The binder covers a patch of a cupin type-2 domain-containing protein from Candidatus Microthrix parvicella, where a stretch of β-sheet meets several loops. This surface mixes nonpolar side chains, including prolines, with small polar and charged ones. All the structures and effects on binding described here come from calculation rather than experiment.

Target sequence: MDEHSGEIEPGTVIDMAGEVIGLSASHGEACLMAHGSGPPVRLEGHTIGLGSLTADSMPPHSGEMHPDGDEVLITVSGVIDVDLELDSGTRTVRVGPGQALVVPKGVWHLIRLVEPGQVVNITPGPRGEHRPLAPIPG

Starting binder: SEKRGRRIRERFEVAYYRIDGLIMWIEMLPPTPQRREYIAQLEQAIDAAEAALDELEAAAEAGEAPLTEEEVREYRAALRRARETLRRVQAEL

Each round mutates the reference, meaning the best design so far. Mutations always refer to the binder.

## Round 1: position 3

K3→M removes a positive charge from helix 1. The starting design has no reliable placement on the target, so K3 has no known partners. How does the mutant compare?

Prediction: The two are about level by the score. The placement remains uncertain, and the reference stays.

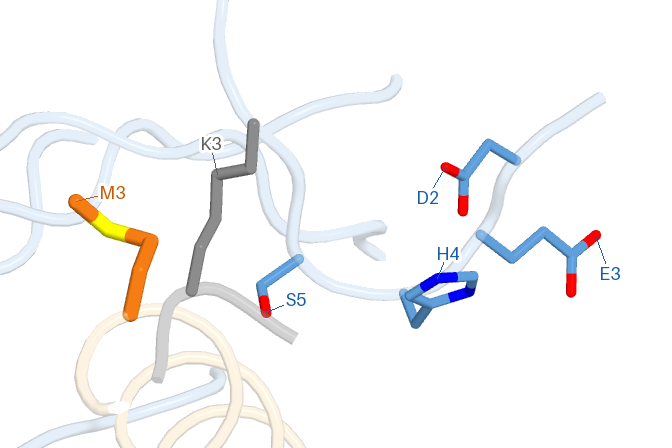
K3→M near target D2, E3, H4 and S5, with the old side chain gray, the new one orange and target residues blue. Each close-up shows one of several predicted models, with close polar atoms joined by dashes; only those that persist from model to model count as bonds in the text.

## Round 2: positions 3 and 37

K3→N + E37→H replaces charged residues in helices 1 and 2, neither with dependable contacts. What follows?

Prediction: The mutant is inferior by the score and is dropped. Without a trustworthy pose, contacts cannot explain why.

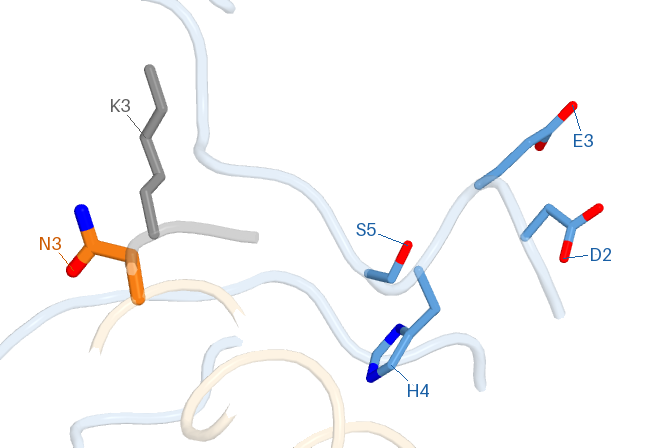
K3→N near target D2, E3, H4 and S5.

## Round 3: positions 25 and 41

W25→V + Q41→N shrinks a side chain in each of those helices, again with no established partners. What is the effect?

Prediction: Predicted affinity decreases, and the pair is discarded. The pose is still unresolved, leaving the cause unknown.

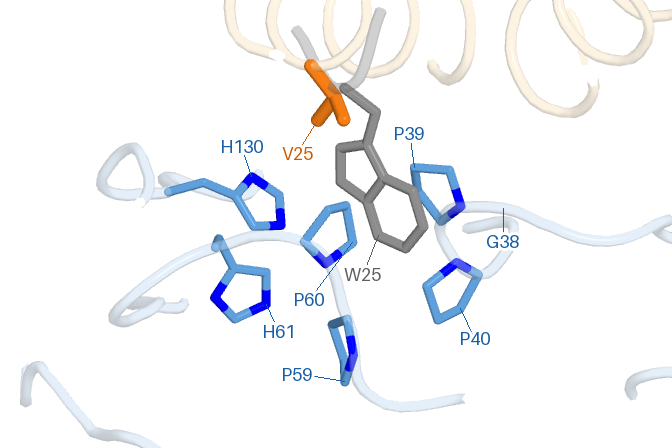
W25→V near target G38, P39, P60 and H130.

## Round 4: position 13

E13→Q turns an acid in helix 1, whose contacts are undetermined, into an amide of similar size. Does the charge matter?

Prediction: Predicted affinity increases, and this becomes the reference. A credible pose emerges, with Q13 lying against target L43 and E44 and hydrogen bonding to both the backbone and side chain of E44. Glutamate would probably be repelled there, whereas an amide can donate hydrogen bonds.

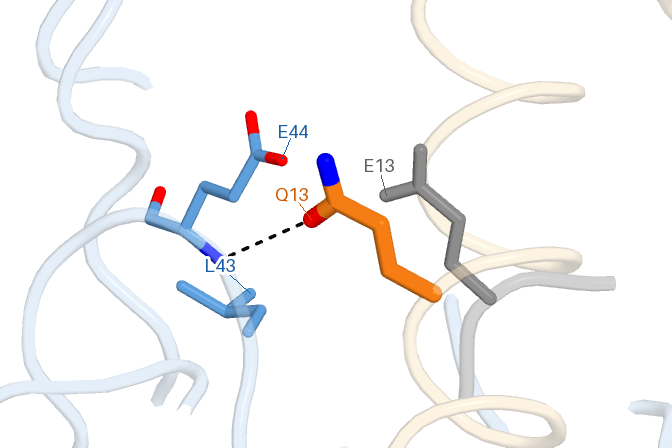
E13→Q beside target L43 and E44.

## Round 5: position 44

Q44→T alters a helix 2 residue that makes no lasting contact with the target. What happens?

Prediction: The score is essentially unchanged, so the reference is retained. Threonine also finds no stable partner, which likely explains the indifference.

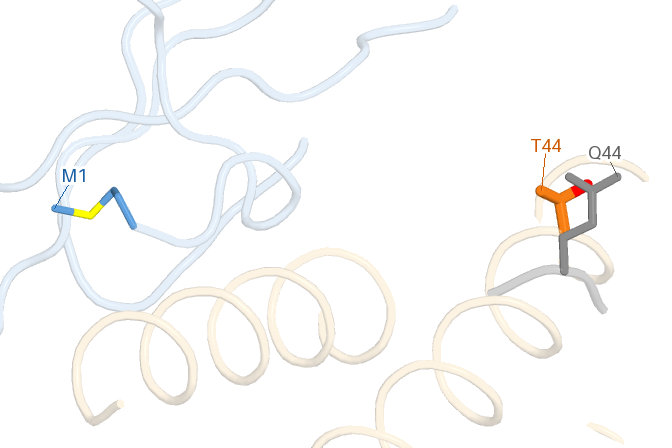
Q44→T with target M1.

## Round 6: position 18

R18→Y replaces a helix 1 arginine that hydrogen bonds to the backbone of target P39 and rests on V41. How does a ring compare?

Prediction: The mutant is far superior by the score and takes over as reference. Y18 packs against both P39 and V41, nonpolar residues that plausibly suit a ring better than a charge. Binder E10 also settles onto target L43 and no longer crowds the like-charged E29. Binder Q13 loses its backbone bond to target E44, and binder Y38 its packing with target S37.

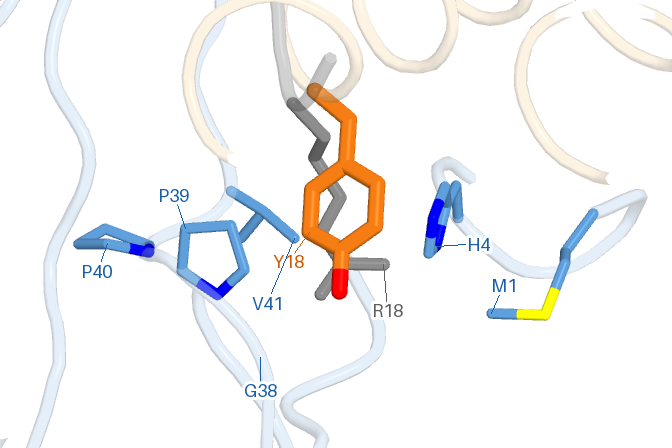
R18→Y beside target P39, P40 and V41.

## Round 7: position 28

M28→P changes a helix 1 residue that leans on target P132. What does proline do here?

Prediction: Predicted affinity decreases, and M28 stays. Proline still touches P132, but binder W25 loses target H130 and binder Y17 loses its hydrogen bond to target E44. Proline lacks a backbone NH and may disturb the helix.

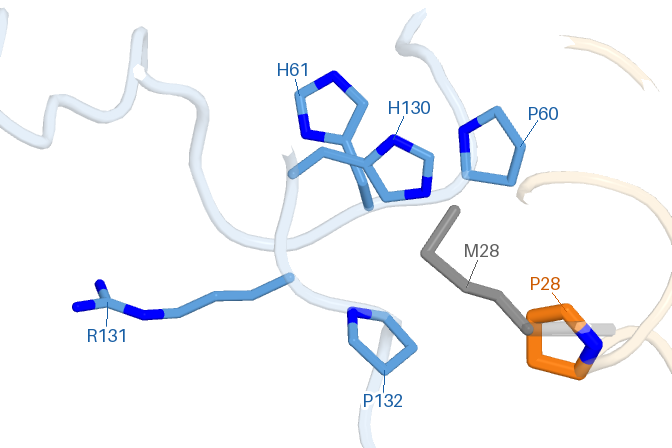
M28→P near target H130, R131 and P132.

## Round 8: position 28

M28→T puts a small polar residue at the same contact with target P132. How does it fare?

Prediction: By the score it is inferior, and it is set aside. The P132 contact survives, while binder W25 again loses target H130. Both threonine and proline are shorter than methionine and less comfortable in a helix, which may be their shared problem.

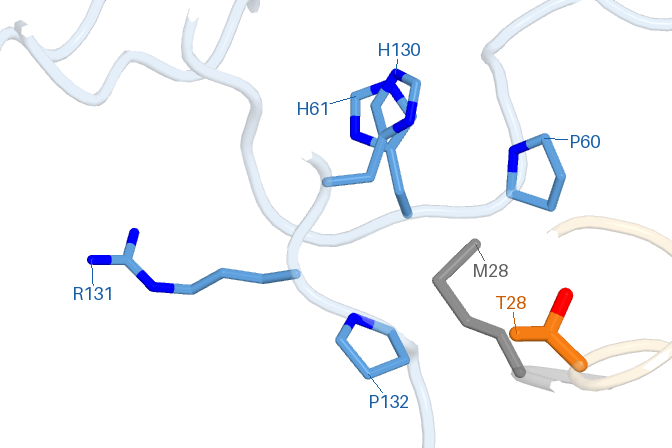
M28→T near target H130, R131 and P132.

## Round 9: positions 13 and 17

Q13→N + Y17→W changes two helix 1 residues that each touch and hydrogen bond to target E44. Y17 also rests on target P126. What results?

Prediction: Predicted affinity decreases, so neither is kept. N13 has no lasting partner, and W17 lies against P126 and R127, leaving E44 without a bond from either position. That loss is a likely cause, though the mutations cannot be separated here.

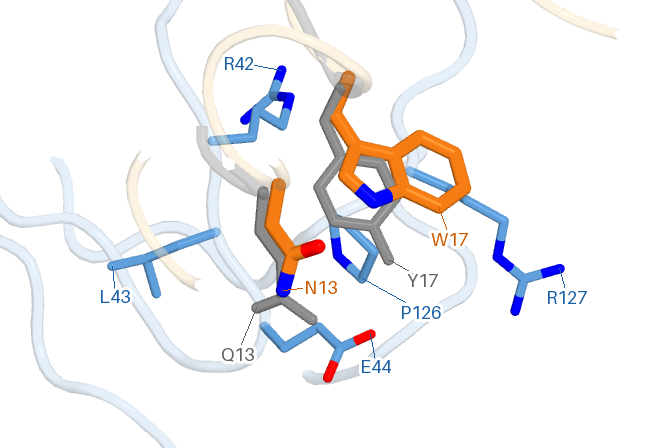
Q13→N + Y17→W near target R42, E44, P126 and R127.

## Round 10: position 18

Y18→D substitutes a short acid for the ring on target P39 and V41. Which way does the score move?

Prediction: The aspartate design is inferior and goes no further. D18 only grazes P39 and P40, while binder E10 leaves target L43 and again approaches E29. Aspartate seems too small and polar to cover this patch.

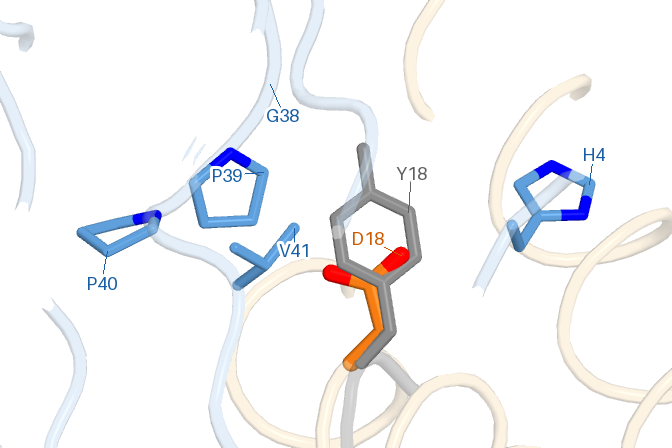
Y18→D beside target P39, P40 and V41.

## Round 11: positions 11 and 24

R11→A + M24→F alters helix 1, where R11 touches target D2 and M24 touches target E129 and H130. What is the combined effect?

Prediction: The pair is inferior by the score, and the reference holds. A11 loses touch with the target, while F24 meets H61, H130, R131 and P132. The binder shifts, giving up its E10 packing on target C31 and L43 and its Y17 bond to target E44. New contacts at one end may come at the expense of those elsewhere.

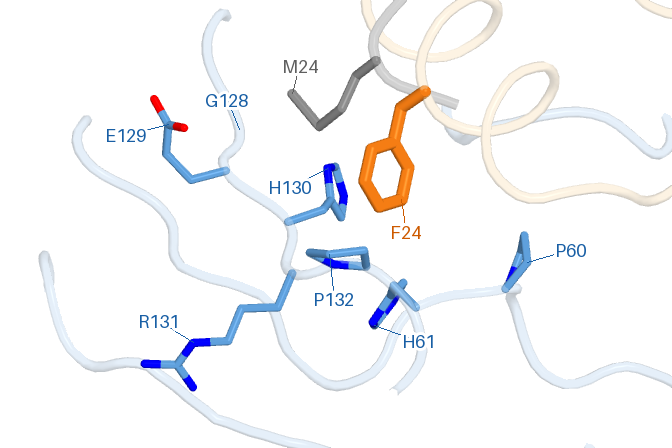
M24→F near target H61, H130, R131 and P132.

## Round 12: positions 22 and 24

L22→Y + M24→Y places tyrosines in helix 1 where leucine meets target P39 and methionine meets target E129 and H130. How does the interface respond?

Prediction: Predicted affinity decreases sharply, and both are rejected. The binder no longer has a reliable placement. Crowding is possible, but no contacts are available to confirm it.

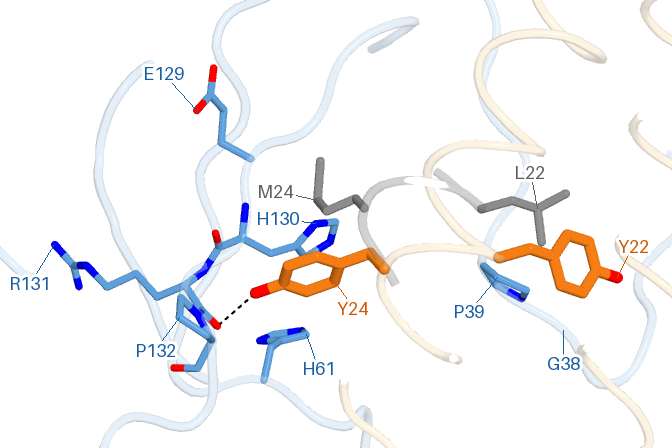
L22→Y + M24→Y near target P39, E129 and H130.

## Round 13: position 13

Q13→N, now alone, shortens the amide that touches and hydrogen bonds to target E44. Does length matter?

Prediction: Asparagine is inferior by the score, so Q13 remains. N13 just brushes E44, and binder E10 loses target L43. The bond apparently needs the reach of glutamine's extra methylene.

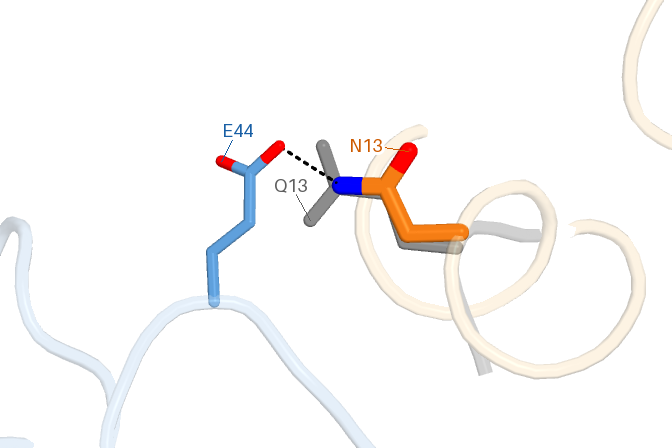
Q13→N beside target E44.

## Round 14: positions 25 and 28

W25→D + M28→R introduces charges into helix 1. W25 packs against target G38, P39, P60 and H130 and hydrogen bonds to H130, while M28 touches target P132. What comes of this?

Prediction: Predicted affinity decreases, and the reference is unchanged. Both new residues hydrogen bond to H130, and binder Q41 bonds to target S37, but the old packing at both mutated positions is gone. The polar contacts probably fail to replace that buried surface.

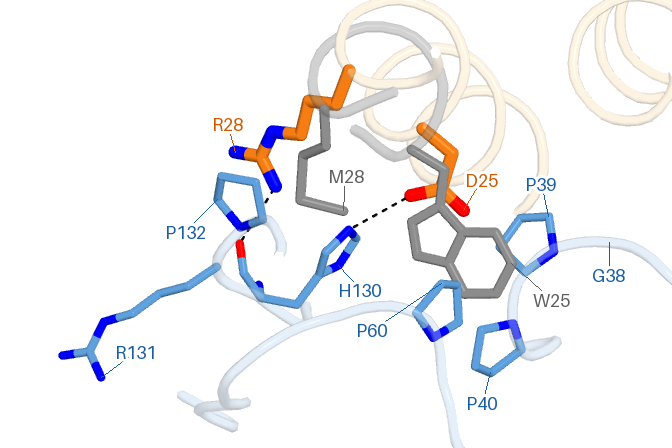
W25→D + M28→R near target P39, P60, H130 and P132.

## Round 15: positions 18 and 24

Y18→E + M24→H replaces the ring on target P39 and V41 and the methionine on target E129 and H130. Where does this design rank?

Prediction: It is far inferior by the score and is abandoned. E18 only skims target H4. H24 packs with H130 and bonds to its backbone, while binder W25 loses H130. Uncovering P39 and V41 probably contributes, as with aspartate, though H24 may share the blame.

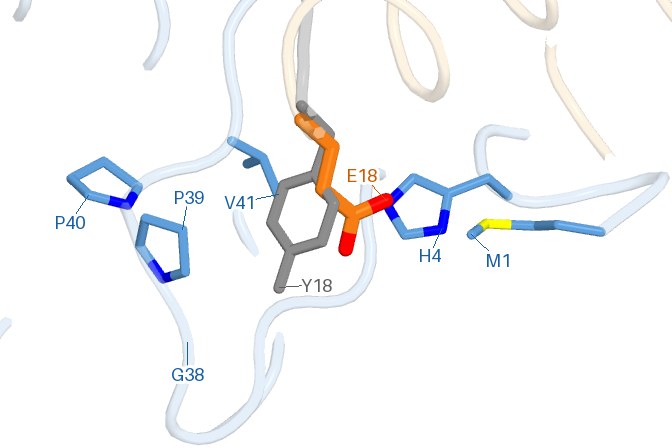
Y18→E near target H4, P39 and V41.

## Round 16: positions 10 and 24

E10→I + M24→E removes an acid from helix 1 and adds one farther along. E10 touches target S5, C31 and L43, and M24 touches target E129 and H130. What is the net effect?

Prediction: Predicted affinity increases greatly, making this the reference. I10 sits on the sheet at target S24 and C31, and binder Q13 regains its backbone bond to target E44. E24 hardly reaches H130, and binder W25 loses target P60 and H130, so those contacts appear dispensable. A nonpolar residue plausibly suits C31 and avoids repulsion from nearby E29, but neither mutation is tested alone.

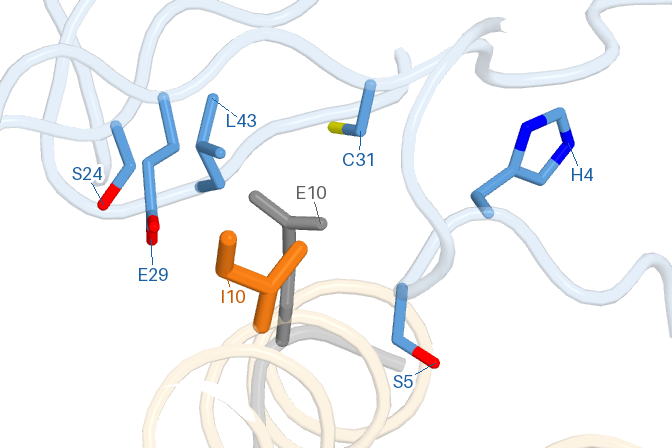
E10→I near target S24, E29, C31 and L43.

## Round 17: position 10

I10→L swaps the isoleucine on target S24 and C31 for its isomer. Are they interchangeable?

Prediction: Leucine is inferior by the score, so I10 is kept. L10 retains C31 but misses S24, and binder Q34 loses its hydrogen bond to target S37. Branching close to the backbone may fit this spot better.

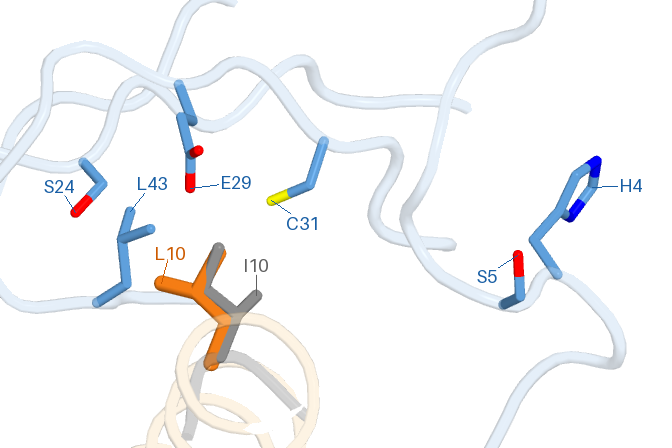
I10→L near target S24 and C31.

## Round 18: position 17

Y17→R replaces a ring that packs against target R42, E44 and P126 and hydrogen bonds to E44. What does a positive charge do here?

Prediction: Predicted affinity decreases steeply, and Y17 stays. R17 touches only P126 and forms no salt bridge with E44. The binder shifts, pulling its I10 off target S24 and C31 and its R6 off target E29. Tyrosine's combination of ring and hydroxyl seems to anchor the helix.

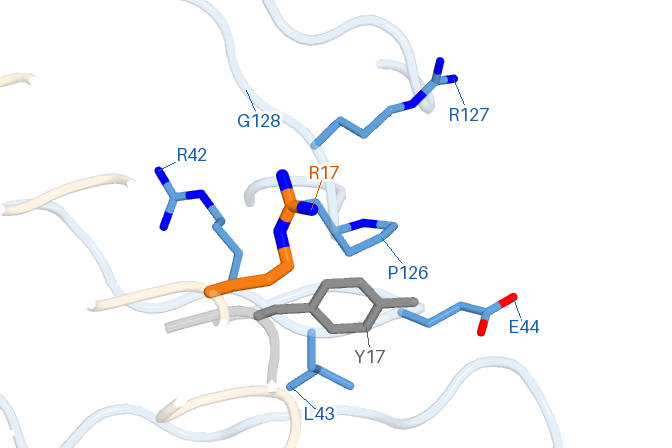
Y17→R near target R42, E44 and P126.

## What the target wants

The best design comes from round 16 and carries E10→I + E13→Q + R18→Y + M24→E. It is far superior to the start by the score, with a confidently modelled interface.

Final binder: SEKRGRRIRIRFQVAYYYIDGLIEWIEMLPPTPQRREYIAQLEQAIDAAEAALDELEAAAEAGEAPLTEEEVREYRAALRRARETLRRVQAEL

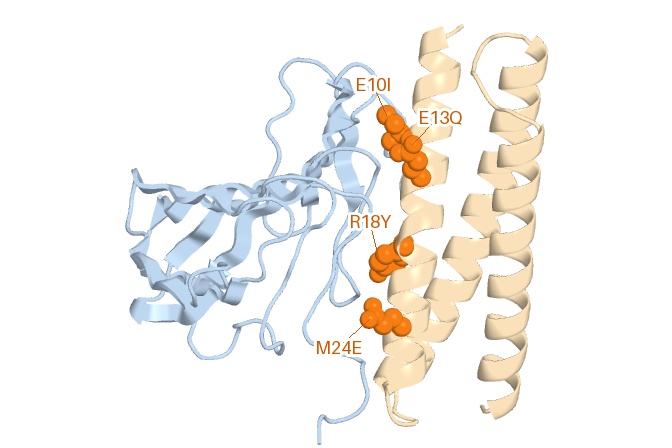
The final complex, with the target pale blue, the binder pale orange and the side chains that differ from the start as orange spheres.

The predictions favor an interface carried by helix 1. They prefer isoleucine at binder position 10 for target S24 and C31, glutamine at 13 to reach E44, tyrosine at 17 for R42, E44 and P126, and tyrosine at 18 over P39 and V41.

Supporting contacts are less well tested. Binder K3 and R7 form salt bridges with target E7, as binder R6 does with target E29. Binder V14 covers target M33, binder L22 and W25 meet target P39, and Q34 and Y38 in helix 2 hydrogen bond to target S37.

The predictions disfavor an acid or shorter amide at 13, arginine at 17, charges at 18, leucine in place of I10, and proline or threonine at 28. Designs with a ring at 24 or a smaller residue at 25 also rank lower, though each carries another mutation.